Fitting a minibinder to a tetratricopeptide repeat protein

A tyrosine stands on one of the target's helices, with leucines and isoleucines from the binder gathered around it. The target is a tetratricopeptide repeat protein from Campylobacterota, possibly a single domain of it, and the binder is a three-helix miniprotein of 63 residues. Every structure and outcome here comes from computation, and none has been measured.

Target sequence: MSKVSQDILLQRAEKEFLQGNYAKALRSYALILKDYPSLDEAKVGAYLSDLGDESGEEAQALFDYYQMIKEEKKNAVEIIHSLINSLDTTKESIYELLDVPEEEQIEYGDGIRYSDFLRLVESRGNFRQAFEDIMFSTKVVITDKDEFIDFVTKLADEGFDEMALGYLDATASLFGNDQEVLALYNVVQGMKK

Starting binder: SEYEKVKEFFEDMKEKIRFIQVANGGKISKKELLNIIKKDLEKYLGRKISDFLFEILIIIFLN

Predicted structure:
């Protein structure tokens, strides 16, 4: 059987798998493996079709991951097989890796991304009005240094000097000798006089 | 490749996570933090990914 015929049979099995028809997909992959028992794509497809009836979201995600790594990792099949066998352990370890205290993660509503806040500023016509409208009901979420500098600068420009200084003091350990942040700190302190 | 993009995205991610928590006064829940990172990864890749795939990637690249 030609490599074109393999590709056609694999595409049919993959379509069935992606549609969530795991019983059909498993049969299709098993037929491919009968003729090509070492074909990695069919092995993974069969493993994940077998998983899919009980764990469809996990099966789809692992299929996506296999596609991501199959050309990069020679042991991609073994990696997928190992992940299938450790699904419960995999789910439990994620919070430990993030280095974030879990007991302090209660009671906060979702904040507004700084980019979305800036759209609100545009809608309200000025920063001060937009900030005062939200500052007691939600938080503005800062995700990088450029956003931090822009936000603190605008807070100071609008007369929120104490709050701007508070952000700078709270983040001093992050920036150390960063000249842009040090210059901003000096400007904000000078404005208080 | 998409794998290389993901690998690059997760470089310095521990420092980025620390920055986000400190810059926001520790008022970011783990759920909110994960959603921020996932949306940023999806933007970087130019496509959506499932929650479970994102969990796999976190474990693989932050472990």

That tyrosine is the target's Tyr65, and the binder's third helix covers it. The first helix reaches from target Met68 to a patch around Leu174, while the second meets target Leu98 and several charged residues. Each variant is compared with the working design, the best so far, and its mutation is carried forward only if it improves the prediction.

Leu57→Thr changes a third-helix leucine that rests against target Tyr65 and Met68. Predicted binding is weaker. Threonine keeps no steady contact with the target, although binder Leu53 now reaches Met68. The shorter, more polar side chain probably leaves this hydrophobic surface poorly covered.

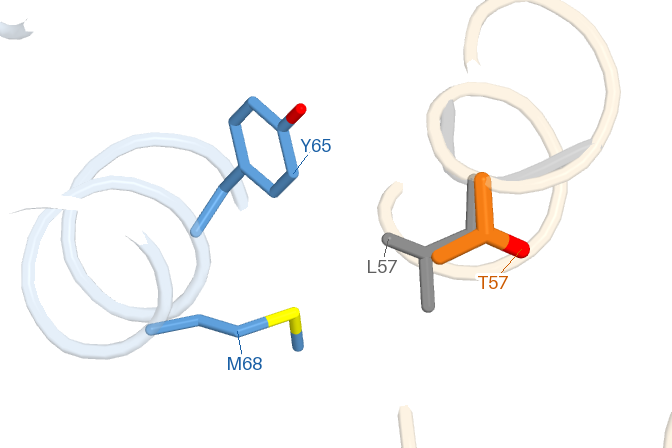
Leu57→Thr beside target Tyr65 and Met68, with the old side chain in gray, the new one in orange and target residues in blue. Only one of the repeated predictions is pictured each time, with dashes for its possible hydrogen bonds; only those that persist from model to model count as bonds in the text.

Further along that helix, Ile59→Lys replaces a side chain touching target Thr90, Ile94 and Leu97. The variant comes out ahead in the prediction and becomes the working design. Lysine retains only Ile94, but elsewhere binder Lys30 gains a salt bridge to target Glu102, and binder Leu34 meets target Tyr95. Lysine's carbon chain may supply enough local packing while its charge suits an acidic target, though the benefit could also lie in those distant adjustments.

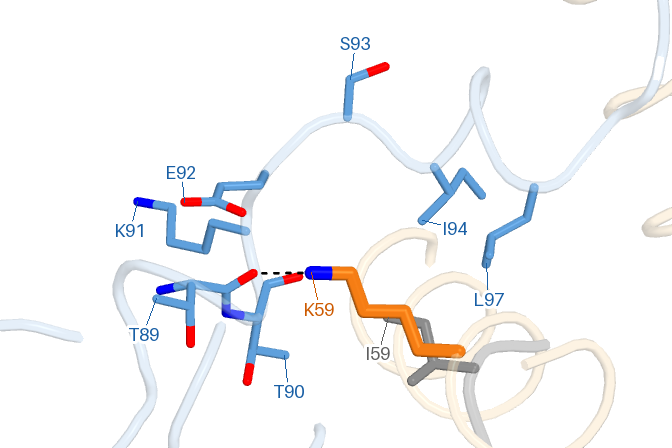
Ile59→Lys with the target stretch that includes Thr90, Ile94 and Leu97.

Glu32→Ile alters a second-helix residue in mixed surroundings: the glutamate sits near the like charge of target Asp110, but forms a salt bridge with Lys139 and a hydrogen bond to the Gly111 backbone. Predicted binding is essentially unchanged, so Glu32 stays. Isoleucine simply leans on Asp110. Relief from repulsion may roughly cancel the loss of the polar bonds.

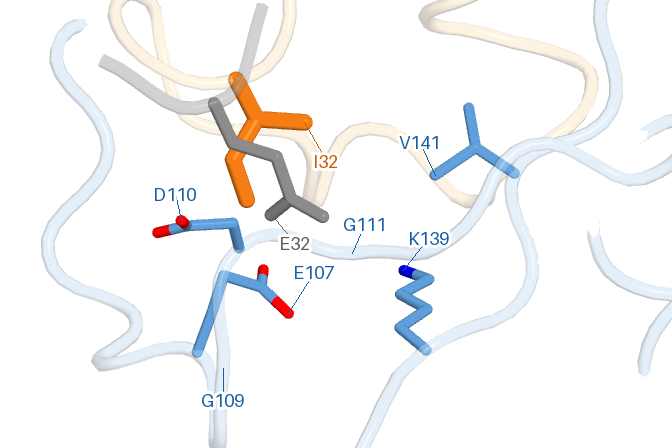
Glu32→Ile among target Asp110, Gly111, Lys139 and Val141.

In the loop after the first helix, Lys27→Phe replaces a lysine that lies against target Tyr108 and hydrogen bonds through its backbone to target Lys139. This variant falls far behind in the prediction. Phenylalanine only grazes target Ala170, the binder shifts position, and its Phe19 loses target Ile142, Asp144 and Leu174. A rigid ring seems a poor substitute for the flexible, charged chain in this loop.

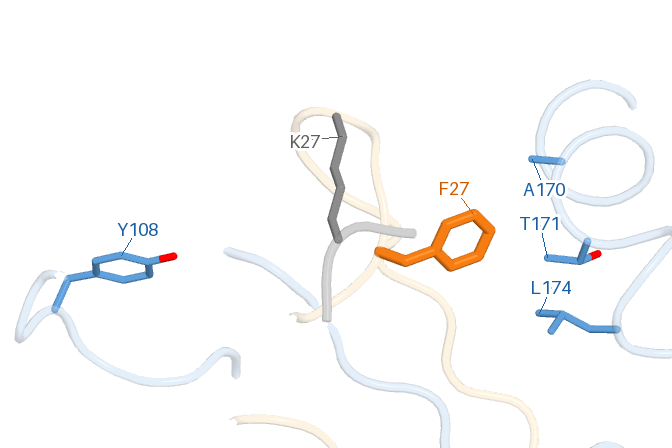
Lys27→Phe with target Tyr108, Ala170, Thr171 and Leu174.

Ser50→Glu sits in the loop before the third helix, where serine just brushes target Ala61. The prediction hardly moves, and the serine is kept. Glutamate makes only a glancing contact with target Gln60, which suggests that its charge stays in water without finding a partner.

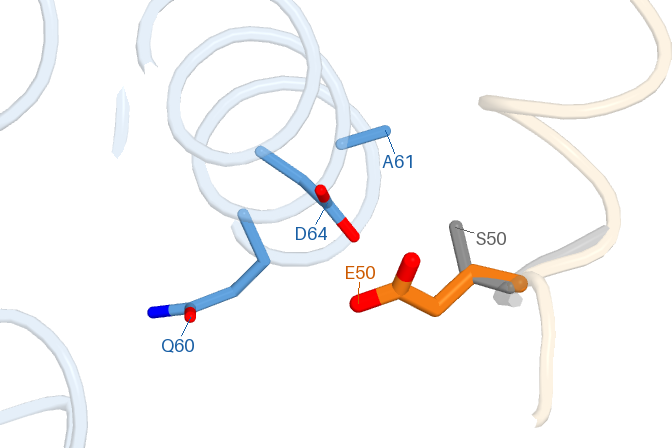
Ser50→Glu near target Gln60, Ala61 and Asp64.

Leu53→Tyr enlarges a third-helix residue nestled against target Asp64 and Tyr65. Predicted binding is much weaker. Tyrosine keeps those neighbors and adds Ala61, but the salt bridge from binder Arg47 to target Asp64 disappears. The ring may be too bulky for the space, disturbing nearby interactions even as it touches more of the target.

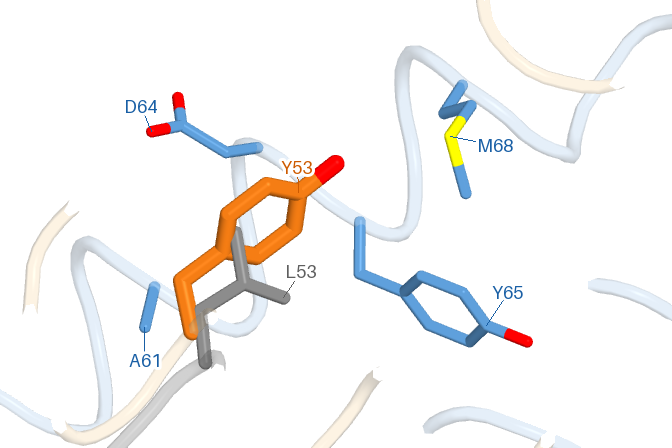
Leu53→Tyr beside target Ala61, Asp64, Tyr65 and Met68.

Leu53→Asn gives that same position, against target Asp64 and Tyr65, a small polar amide. It comes out far behind in the prediction. The binder can no longer be placed reliably, so there are no new contacts to interpret. Burying an amide without hydrogen bond partners is costly, and together with the tyrosine result this suggests that both leucine's size and its hydrophobicity matter.

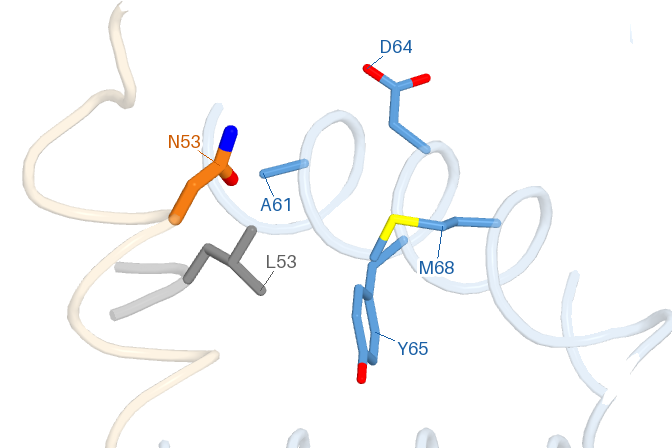
Leu53→Asn with target Ala61, Asp64, Tyr65 and Met68.

On the first helix, Arg18→Val shortens a side chain that lies against target Leu174. The result is weaker predicted binding. Valine still reaches Leu174, but binder Val22 loses it, and binder Asn24 gives up both target Val141 and its hydrogen bond to the Ile142 backbone. Valine is less suited to helices than arginine and may alter how this stretch sits.

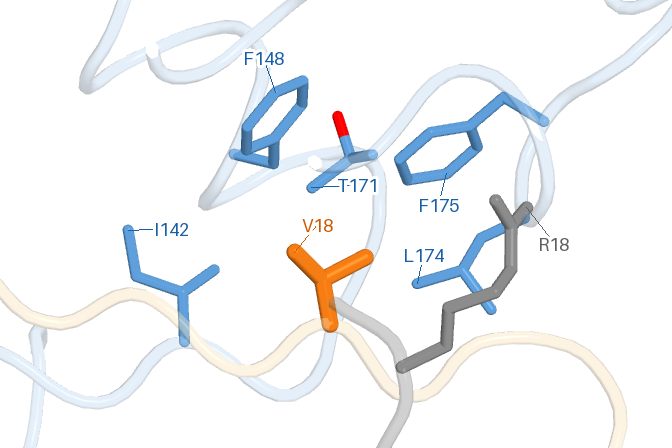
Arg18→Val, with the old binder laid onto the new pose, near target Ile142, Thr171, Leu174 and Phe175.

Leu57→Phe puts an aromatic ring where leucine meets target Tyr65 and Met68. The variant trails the working design in the prediction. Phenylalanine holds the same partners, and the distant loss of contact between binder Lys27 and target Tyr108 offers little explanation. Since threonine also falls behind, leucine's particular shape may be what fits.

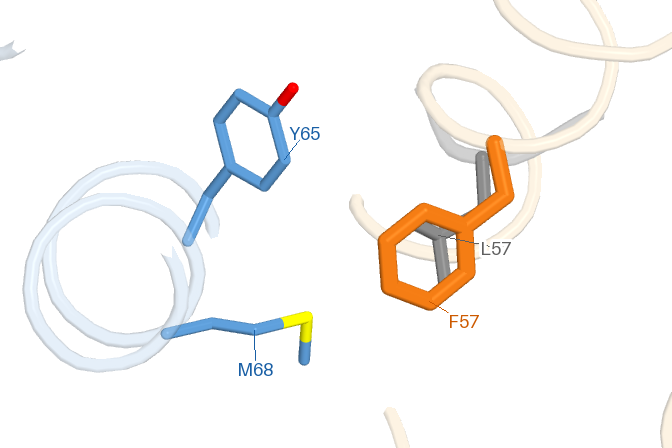
Leu57→Phe beside target Tyr65 and Met68.

Arg47→Trp, in the loop between the second and third helices, replaces the arginine that forms a salt bridge with target Asp64. Predicted binding weakens sharply. Tryptophan settles against target Met68, while binder Glu2 loses its contact there. The added hydrophobic contact apparently cannot repay the lost charge pair.

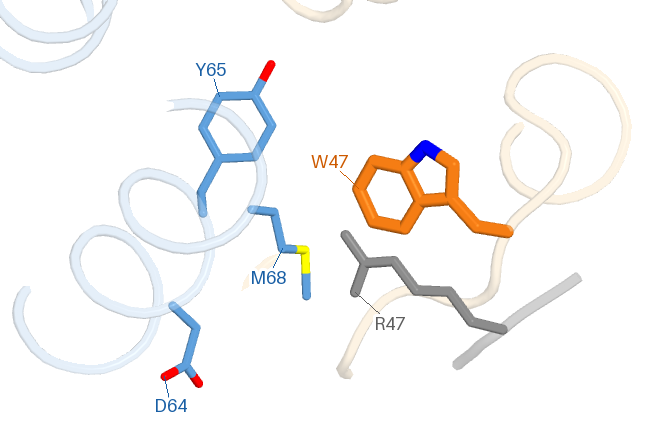
Arg47→Trp near target Asp64, Tyr65 and Met68.

Val22→Glu introduces a charge on the first helix, where valine touches target Thr171 and Leu174. Predicted binding is stronger, and the mutation joins Lys59 in the working design. Glutamate keeps Leu174 and lets go of Thr171, while binder Asn24 gains packing against target Ile142. No new salt bridge accounts for the gain. The position may be partly exposed, suiting a side chain that packs with its stem and holds its tip in water.

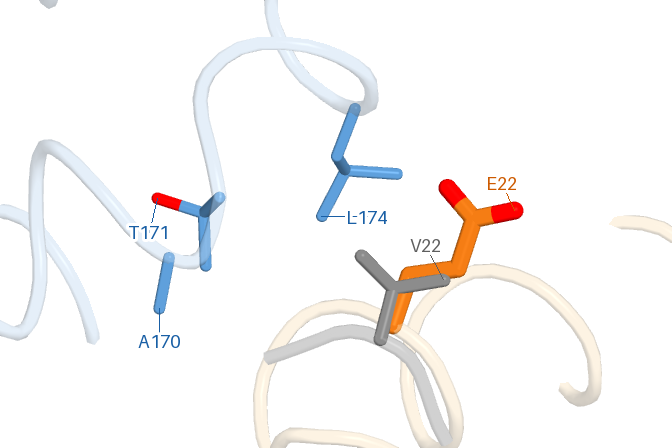
Val22→Glu beside target Ala170, Thr171 and Leu174.

Lys27→Tyr changes the loop lysine, which now rests against target Tyr108 and Lys139. It comes out behind in the prediction. Tyrosine keeps Lys139 but exchanges Tyr108 for Gln105. Both aromatic replacements lose Tyr108, so lysine's reach toward that ring, or its positive charge, probably contributes.

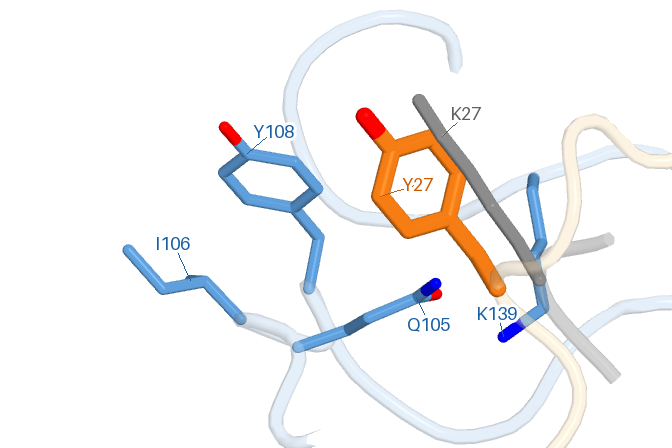
Lys27→Tyr among target Gln105, Ile106, Tyr108 and Lys139.

Phe19→His swaps the first-helix ring that lies among target Thr143, Asp144, Lys145, Leu174 and Phe175. Predicted binding is far weaker. Histidine finds no lasting contact, the binder moves, and its Ile20, Glu22 and Asn24 lose packing as well. Phenylalanine likely anchors this region in a way that a smaller, more polar ring cannot.

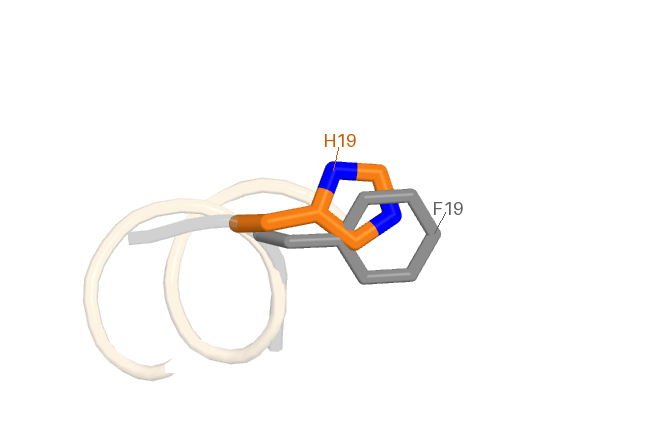
Phe19→His, with the old binder laid onto the new pose and no target residue close enough to be drawn.

Ser50→Leu places a hydrophobic side chain at the loop position that skims target Ala61. The prediction puts it far behind, and no dependable bound arrangement emerges. Contacts therefore cannot explain the result. Because glutamate is tolerated here, size alone is an unlikely cause, and the loop may instead need a polar residue.

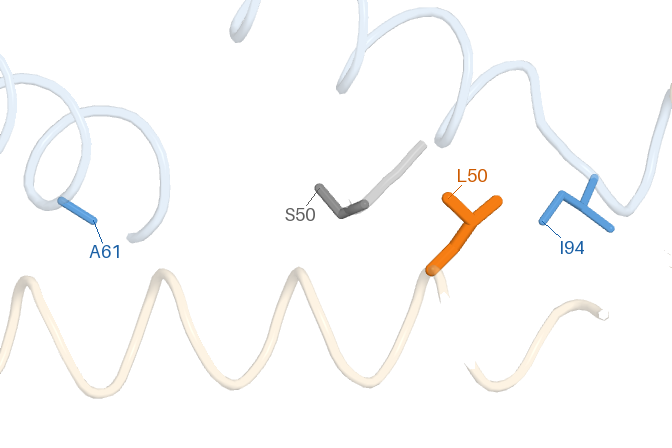
Ser50→Leu with target Ala61 and Ile94.

Glu22→Ile exchanges the glutamate beside target Leu174 for a branched hydrocarbon. Predicted binding weakens, so Glu22 remains. Isoleucine touches both Thr171 and Leu174, just as valine did. Both rank below glutamate, suggesting that polarity or a better fit to the helix counts for more here than contact with Thr171.

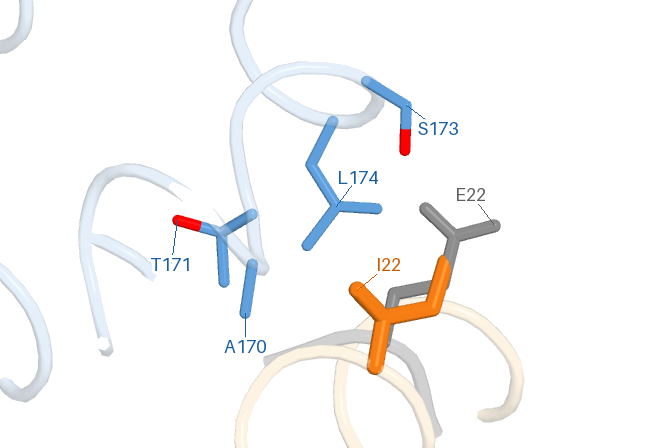
Glu22→Ile near target Ala170, Thr171, Ser173 and Leu174.

Lys16→Pro falls within the first helix, at a residue in only faint contact with target Thr143. The variant comes out a long way behind in the prediction. Proline has no consistent target partner, and packing is lost between binder Asn24 and target Ile142, as well as along the second helix. Proline lacks the backbone hydrogen that a helix needs, so it probably distorts the scaffold.

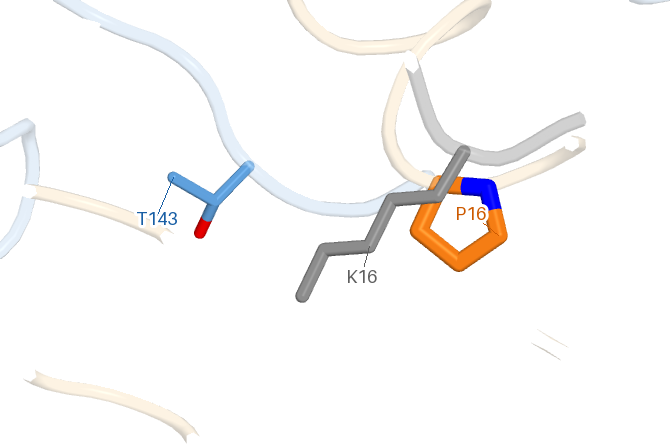
Lys16→Pro near target Thr143.

Lys30→Trp replaces a second-helix lysine that runs along target Tyr95, Leu98, Val100 and Gln105 and hydrogen bonds to the Tyr95 backbone. Here predicted binding is weaker. Tryptophan preserves the hydrophobic contacts but loses Gln105 and the hydrogen bond. Lysine seems to suit this spot by combining a nonpolar stem with a polar tip.

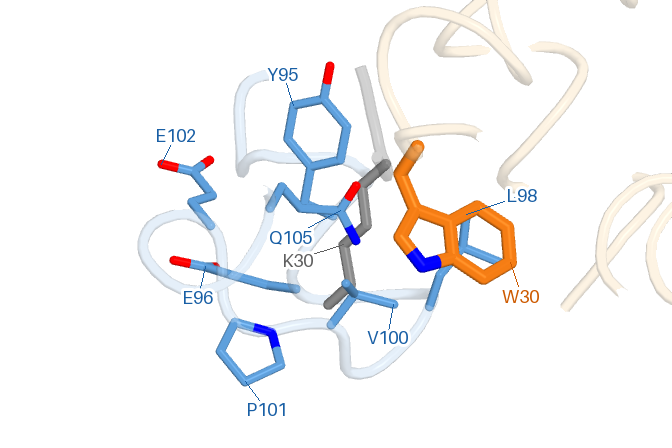
Lys30→Trp among target Tyr95, Leu98, Val100 and Gln105.

Also on the second helix, Ile37→Tyr changes a residue at the very edge of contact with target Leu98. It lands behind the working design in the prediction. Tyrosine makes no stable target contact, while binder Leu33 loses target Leu98 and binder Ile56 loses target Tyr65. The isoleucine may help hold the binder's own helices in position.

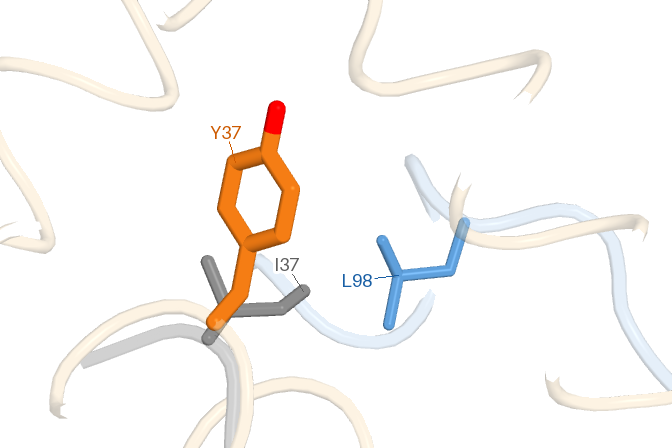
Ile37→Tyr near target Leu98.

The best design overall is Ile59→Lys/Val22→Glu. Its predicted binding is much stronger than that of the starting binder, and its interface is modelled with confidence.

Final binder: SEYEKVKEFFEDMKEKIRFIQEANGGKISKKELLNIIKKDLEKYLGRKISDFLFEILIKIFLN

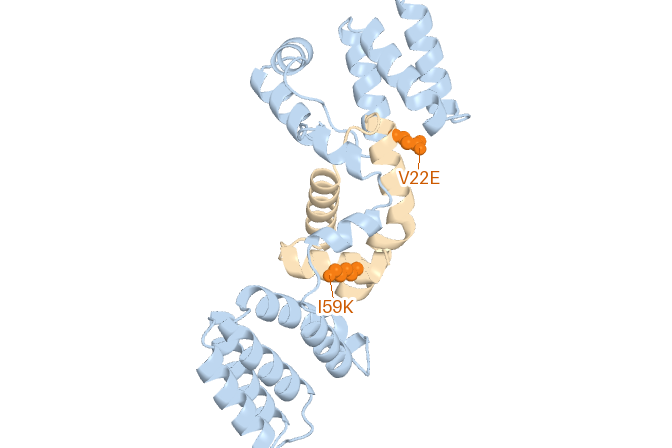
The final complex, with the target in pale blue, the binder in pale orange and the Ile59→Lys/Val22→Glu side chains as orange spheres.

On this target, the predictions favor closely fitted hydrophobic anchors. The binder's Phe19 sits against the target patch around Leu174 and Phe175, and its Leu53 and Leu57 cover the area around target Tyr65. Smaller polar replacements weaken predicted binding at each of these positions, as do aromatic rings in place of either leucine.

Around those anchors, the predictions favor long, charged side chains on the binder: Arg47 paired with target Asp64, Lys27 beside target Tyr108, and Lys30 reaching the backbone of target Tyr95. Glutamate at binder position 22 and lysine at 59 are preferred to the branched hydrophobic residues they replace, even though each touches less of the target. Position 32 accepts either glutamate or isoleucine, and position 50 either serine or glutamate.

The changes to avoid, by the same predictions, are aromatic rings at binder positions 27, 30, 37 and 47, leucine at 50, and poor helix formers at 16 and 18. Even residues that hardly meet the target deserve care, probably because they hold the contacting side chains in place.